# Mutating a minibinder against a MarR family transcriptional regulator

A tryptophan in a surface loop marks this site on a MarR family transcriptional regulator, with arginines and lysines all around it. The binder is a 93-residue helical miniprotein. All structures and binding outcomes here come from computation, not measurement.

Target: MTLIKIKRVYEDPEPTDGYRVLVDRLWPRGMKKEHLKYDAWEKGITPSSELRKWFHENPIGNWESFSAMYRKELETSEAVQDFLTKIKSYETITLLYASKEPVRNHARILQQFLETHLGES

Starting binder: MSAKERIAETLEEMSEEQKEEAAQLLRDFFEEVKREGKLLGPPEEAEEMLEDHIEAFMVGEIDAEHLADFLETIFAEEEMEEFARRLRELKDQ

Here is the predicted structure of the unmutated complex.
Amino acid sequence: MTLIKIKRVYEDPEPTDGYRVLVDRLWPRGMKKEHLKYDAWEKGITPSSELRKWFHENPIGNWESFSAMYRKELETSEAVQDFLTKIKSYETITLLYASKEPVRNHARILQQFLETHLGES
Amino acid sequence: MSAKERIAETLEEMSEEQKEEAAQLLRDFFEEVKREGKLLGPPEEAEEMLEDHIEAFMVGEIDAEHLADFLETIFAEEEMEEFARRLRELKDQ
Repeated sequence: MTLIKIKRVYEDPEPTDGYRVLVDRLWPRGMKKEHLKYDAWEKGITPSSELRKWFHENPIGNWESFSAMYRKELETSEAVQDFLTKIKSYETITLLYASKEPVRNHARILQQFLETHLGES
Repeated sequence: MSAKERIAETLEEMSEEQKEEAAQLLRDFFEEVKREGKLLGPPEEAEEMLEDHIEAFMVGEIDAEHLADFLETIFAEEEMEEFARRLRELKDQ
């Protein structure tokens, strides 16, 4: 079963990270292109632009609704299904994100979703 | 000052009306750079990313410095310098 880690883009890469995947739709603030090491940028499995903008208006107040809506986006996403198939061939993947929020961030929702759906396929 | 820093500074000085004009200038300049084959990375990905960042900037989700950070990922130094120059000209009109 593929191990799925999450890590902030600002932390140092480690050999144990495996396949490194950027899962933010927007480029990380303050990050130079040559300094961010990633194997793929999977924009299609991130929250939609519409959902991201709505969440930005009131991040704390909108978190619960955001979580529910993002999970629904993931459930119907062809990009997510393609990604699930792809990652089965890796021993470890690491989802990279920029947010400073350790709990209320989309990478955790995505991690949990992938972990659940790898076991079911 | 680097081109990236000048771009950010100029955008921060602009009114909301000027920011709309700057967004259009950036789209037009992007098309020129794409036509000339000078974009860093795949053109279609860069185009989607550019529109996402412009939209985020216009609604206040990201600031001028953040937008400039992104531009550096799709434009080489020469193109960053040229855009900085055009943006300043637009601001000073």

Binder helix 3 lies against target Arg25, Leu26, Trp41, Lys43 and Lys53, while helix 4 follows the target loop from Trp27 to Lys33. Each trial mutates the working design, the best binder so far.

## Trial 1: L40W/E61Q/H66W

If L40W/E61Q/H66W is made, the binder is predicted to bind worse. Gln61, in the loop between helices 3 and 4, trades the salt bridge to target Arg52 for a hydrogen bond. Trp66 keeps histidine's contacts, and Trp40, like leucine, only grazes target Lys33. The lost charge pair may matter, but it isn't tested alone.

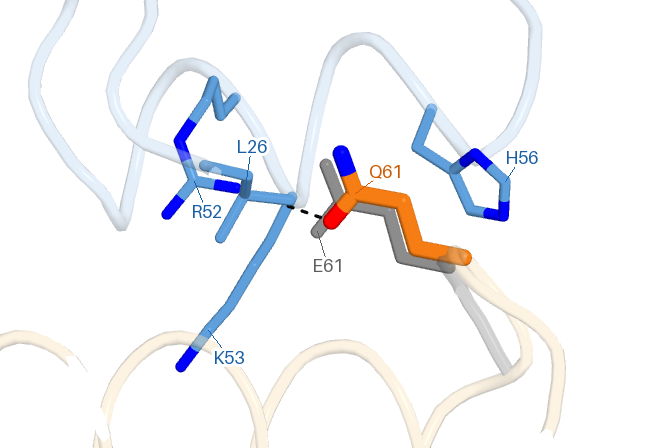
E61Q near target Arg52 and His56, with the old side chain gray, the new one orange and target residues blue. Here and below, any dashes link polar atoms that lie close in one sampled model; the text follows the consensus of the predictions, so the two can differ.

## Trial 2: E45Y/M49V/A56K

Carrying E45Y/M49V/A56K in helix 3, the binder is expected to interact far more weakly, and no reliable complex emerges. Met49 had rested against target Trp41 and Lys43, and Ala56 against target Leu26. Valine may be too short, and lysine brings positive charge to an already basic surface.

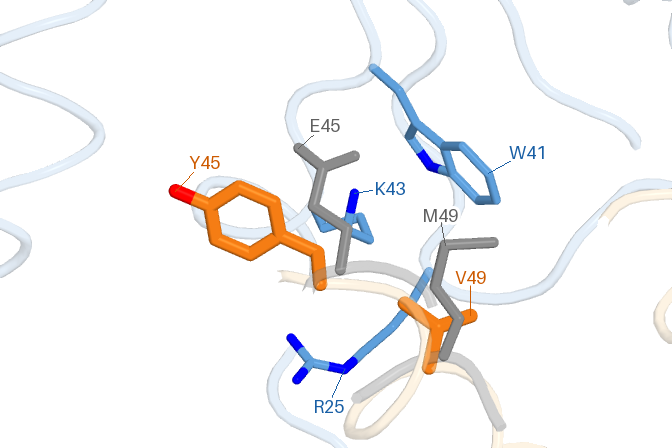
E45Y/M49V laid onto the earlier design's pose, near target Trp41 and Lys43.

## Trial 3: E45W/D52W

Consider E45W/D52W, which greatly worsens predicted binding and leaves the placement uncertain. Glu45 only brushes target Lys43, but Asp52 forms a salt bridge with target Arg25 and a hydrogen bond with target Ser49. A bulky, neutral indole cannot replace that charge pair.

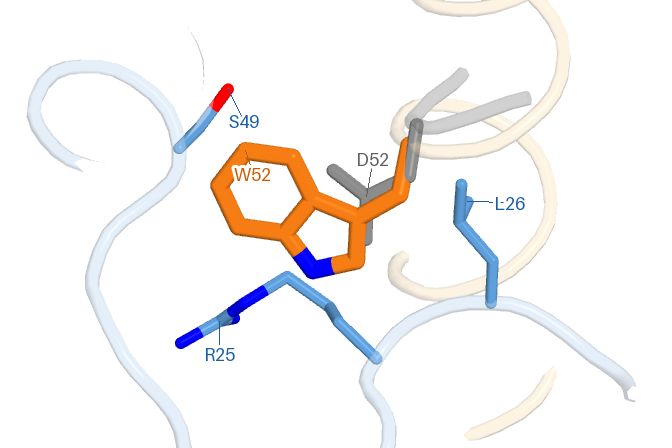
D52W with target Arg25, Leu26 and Ser49.

## Trial 4: V59I/E61M

Given V59I/E61M, the variant is expected to surpass the working design. Val59, late in helix 3, had no steady contact, whereas isoleucine reaches target Lys53. Met61 gives up the Arg52 salt bridge and lies against target Lys53 and His56. Lysine has a long hydrocarbon stem, and covering it plausibly repays the lost charge. Both mutations carry forward.

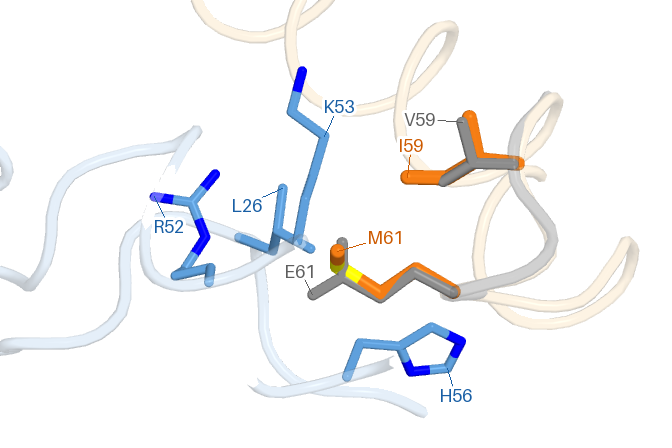
V59I/E61M with target Arg52, Lys53 and His56.

## Trial 5: D52Y/E55Y/A56V

When D52Y/E55Y/A56V is introduced, predicted binding weakens sharply. Tyr52 touches target Arg25, Leu26 and Ser49, Tyr55 hydrogen-bonds to target Lys53, and Val56 still meets target Leu26. However, the salt bridges to Arg25 and Lys53 made by the replaced acids are gone, and the rings apparently don't compensate.

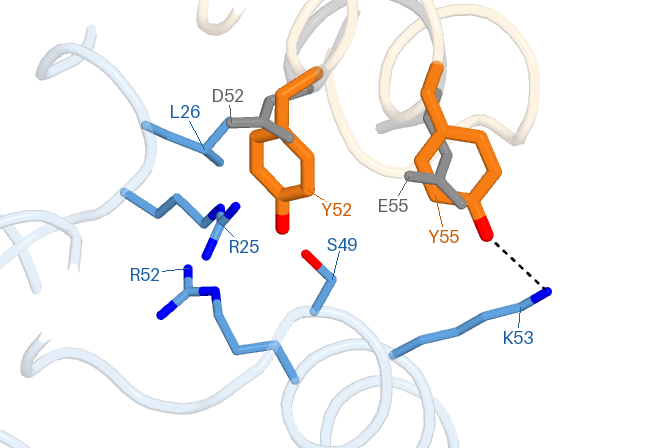
D52Y/E55Y with target Arg25, Ser49 and Lys53.

## Trial 6: M61L/D63W/D69Q

If M61L/D63W/D69Q is made, the binder should bind far worse by prediction, with no dependable docking. The changes remove Asp63's salt bridge to target Arg29, alter the group that hydrogen-bonds to the target Gly30 backbone, and put a branched chain at 61. Any could be responsible.

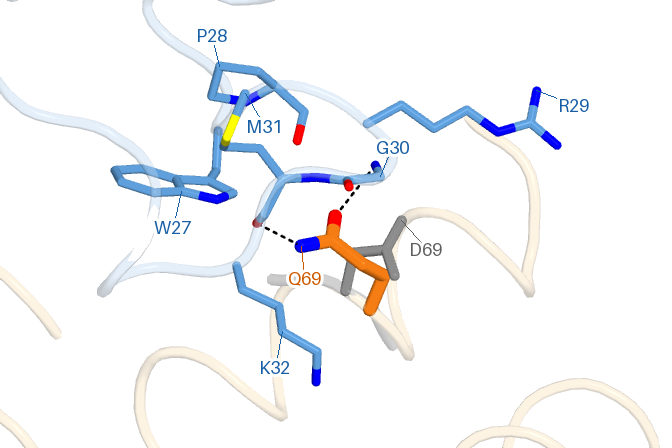
D69Q beside the target loop around Arg29 and Gly30.

## Trial 7: A56S/M61E/H66D

With A56S/M61E/H66D, the modelled interaction is much weaker than the working design's. Ser56 hydrogen-bonds to target Arg52, while Glu61 and Asp66 form salt bridges with target Arg52 and Arg29. But the binder shifts, and positions 53 and 66 both lose their hydrogen bonds to the target Trp27 backbone. Extra charge pairs seem a poor exchange for that fit.

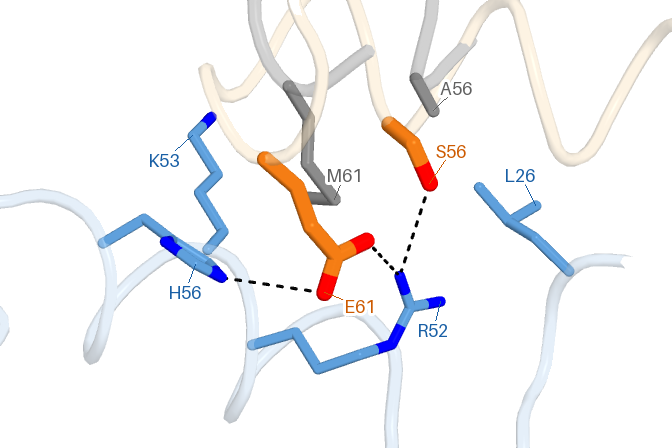
A56S/M61E with target Leu26, Arg52 and His56.

## Trial 8: D52S/F70I

Take D52S/F70I, which makes computed binding much worse. Ser52 loses the salt bridge and hardly reaches target Arg25. Ile70 in helix 4 still touches target Trp27, but binder Thr73 no longer does, and binder Met49 leaves target Lys43. The smaller side chains probably loosen both helices' hold.

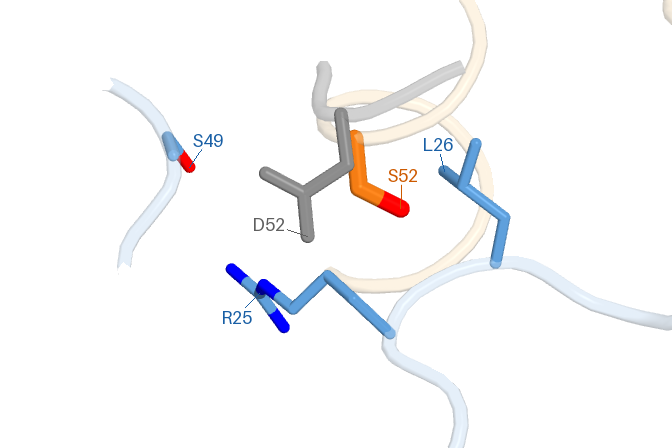
D52S with target Arg25, Leu26 and Ser49.

## Trial 9: E45Q/A56L/D69E

Given E45Q/A56L/D69E, the variant is expected to fall far short, and its position on the target is unresolved. Gln45 cannot keep the working design's salt bridge to target Lys43. Leu56 may crowd target Leu26, and Glu69, though still acidic, may overshoot the target Gly30 backbone.

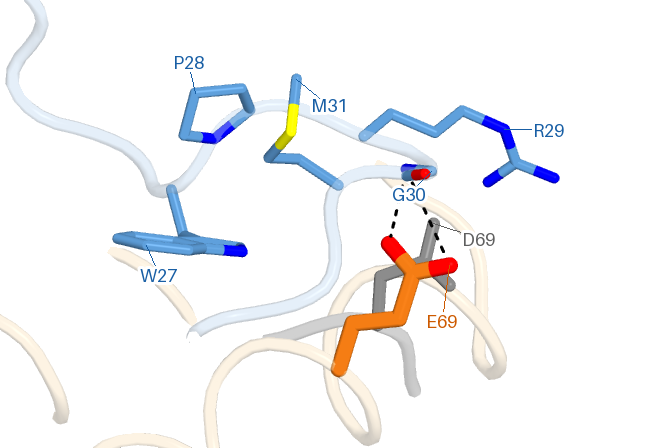
D69E beside target Arg29, Gly30 and Met31.

## Trial 10: K4R/H66Q/T73V

When K4R/H66Q/T73V is introduced, predicted binding improves. Gln66 preserves the hydrogen bond to the target Trp27 backbone and the contact with target Arg29, which binder Glu65 now leans on too. Val73 keeps its backbone hydrogen bond to target Lys33, and replacing a hydroxyl with a methyl may suit the neighboring Trp27 ring. Arg4 in helix 1 makes no steady contact. The contacts don't clearly explain the gain, and all three mutations are kept.

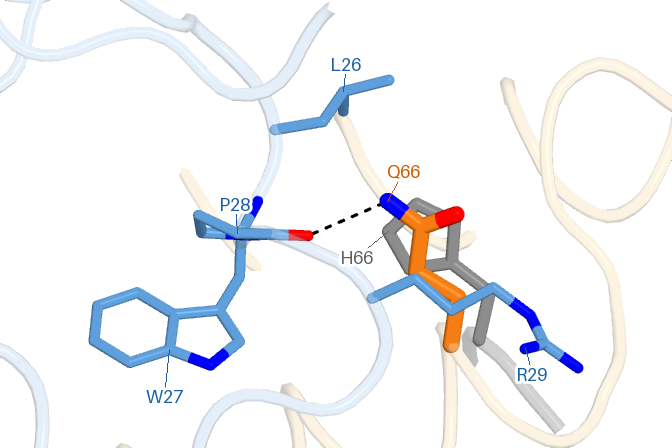
H66Q with target Trp27 and Arg29.

## Trial 11: E48Y/A56Y/M61Q

If E48Y/A56Y/M61Q is made, the binder is predicted to bind far worse. Tyr48 reduces a salt bridge with target Arg25 to a hydrogen bond. Tyr56 reaches beyond target Leu26 to Ser49, Arg52 and Lys53, but Gln61 only skims the patch methionine covered. Binder Val73 also loses its hydrogen bond, suggesting that the added bulk disturbs the wider fit.

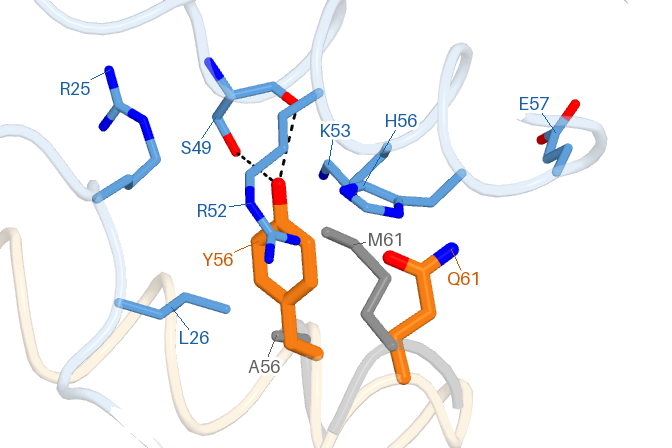
A56Y/M61Q with target Leu26, Ser49, Arg52, Lys53 and His56.

## Trial 12: E55R/Q66A/F70P

Carrying E55R/Q66A/F70P, the binder forms a far weaker predicted interaction. Arg55 loses contact with target Lys53, as like charges would suggest. Ala66 drops the hydrogen bond to the target Trp27 backbone. Pro70 still touches that tryptophan, but proline probably strains helix 4.

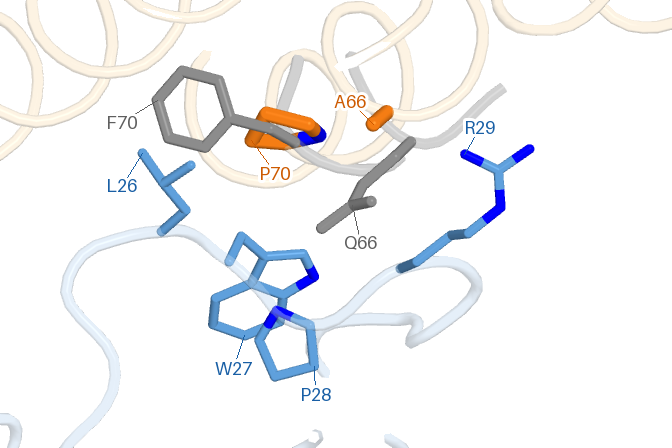
Q66A/F70P with target Trp27 and Arg29.

## Trial 13: E48Q/H53F/D69Q

Consider E48Q/H53F/D69Q, which sharply lowers expected binding and yields no trustworthy arrangement. Gln48 lacks the charge that paired with target Arg25, and Gln69 changes the partner of target Gly30. Binder His53 had touched target Leu26 while hydrogen-bonding to the Trp27 backbone, and phenylalanine has no polar atom for that bond.

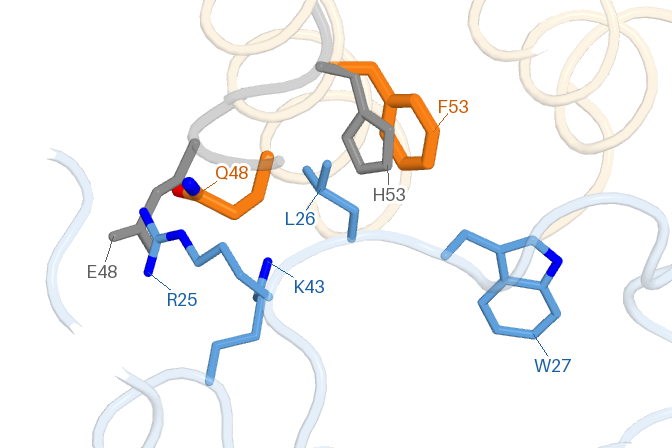
E48Q/H53F with target Arg25, Leu26 and Trp27.

## Trial 14: E45Q/D52Y/F70N

Given E45Q/D52Y/F70N, the variant is expected to trail the working design badly, without a settled binding mode. Asp52's salt bridge to target Arg25 is removed again, along with the acid near target Lys43. Small, polar asparagine is also a likely poor substitute for phenylalanine against target Trp27.

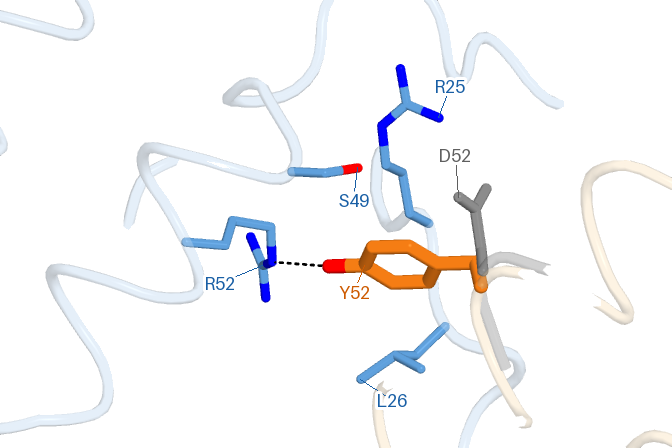
D52Y with target Arg25, Ser49 and Arg52.

## Trial 15: K34R/M49L

When K34R/M49L is introduced, modelled binding improves. Leu49 meets target Trp41 and Lys43 as methionine did, while Arg34 in helix 2 has no steady contact. Binder Asp52 gains a salt bridge to target Arg52 and Glu45 settles against target Lys43, though Glu55 lies less closely against target Lys53. Less flexible leucine may seat helix 3 better, but its effect isn't isolated. Both mutations carry forward.

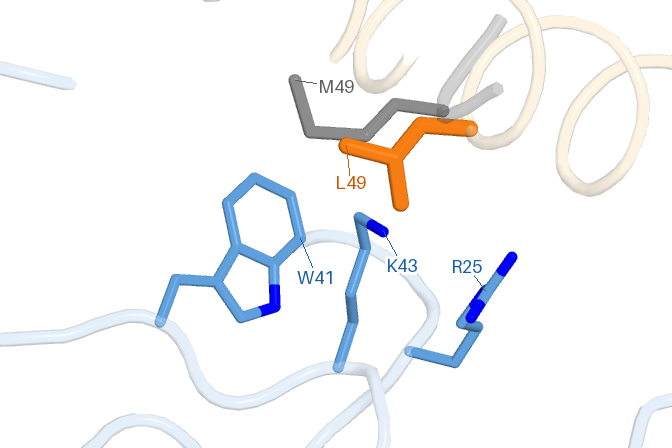
M49L with target Trp41 and Lys43.

## Trial 16: H53Y/M61L

If H53Y/M61L is made, predicted binding is far worse, and no convincing complex forms. Tyrosine's hydroxyl probably sits too far out to copy histidine's bond to the target Trp27 backbone. Leucine may not follow target Arg52, Lys53 and His56 as methionine does. Either or both could explain the loss.

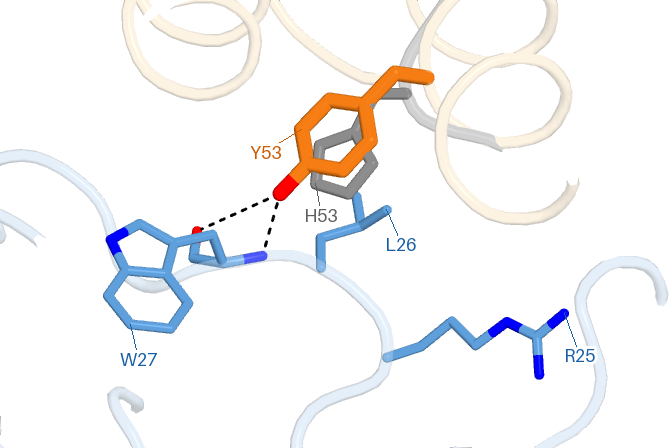
H53Y with target Leu26 and Trp27.

## The resulting design

The overall best comes from trial 15 and carries K4R/K34R/M49L/V59I/E61M/H66Q/T73V. It is predicted to bind far better than the start, with a confidently modelled interface.

Final binder: MSARERIAETLEEMSEEQKEEAAQLLRDFFEEVRREGKLLGPPEEAEELLEDHIEAFMIGMIDAEQLADFLEVIFAEEEMEEFARRLRELKDQ

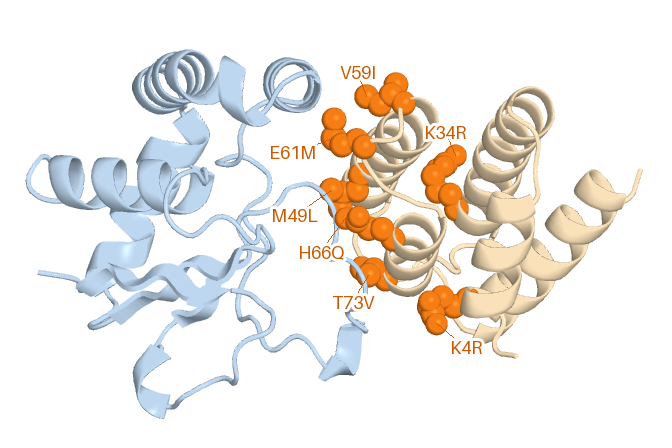
The final complex, with the target pale blue, the binder pale orange and side chains that differ from the start as orange spheres.

## What this target wants

The predictions favor acids facing the target's basic residues: Glu48 and Asp52 at Arg25, Glu55 at Lys53, and Asp63 and Glu65 at Arg29. They also favor polar side chains that reach the target loop's backbone, with His53 and Gln66 at Trp27 and Asp69 at Gly30.

Around these, the favored binder is nonpolar. Leu49 covers target Trp41 and Lys43, Phe70 and Val73 cover target Trp27, and Ile59 and Met61 cover target Lys53. Small Ala56 fits against target Leu26.

Every variant replacing binder Asp52, His53, Ala56, Asp69 or Phe70 fares far worse in prediction, although always alongside other mutations. The predictions therefore argue against swapping interface acids for aromatics, enlarging position 56, shrinking position 70, or adding salt bridges at the expense of the backbone hydrogen bonds.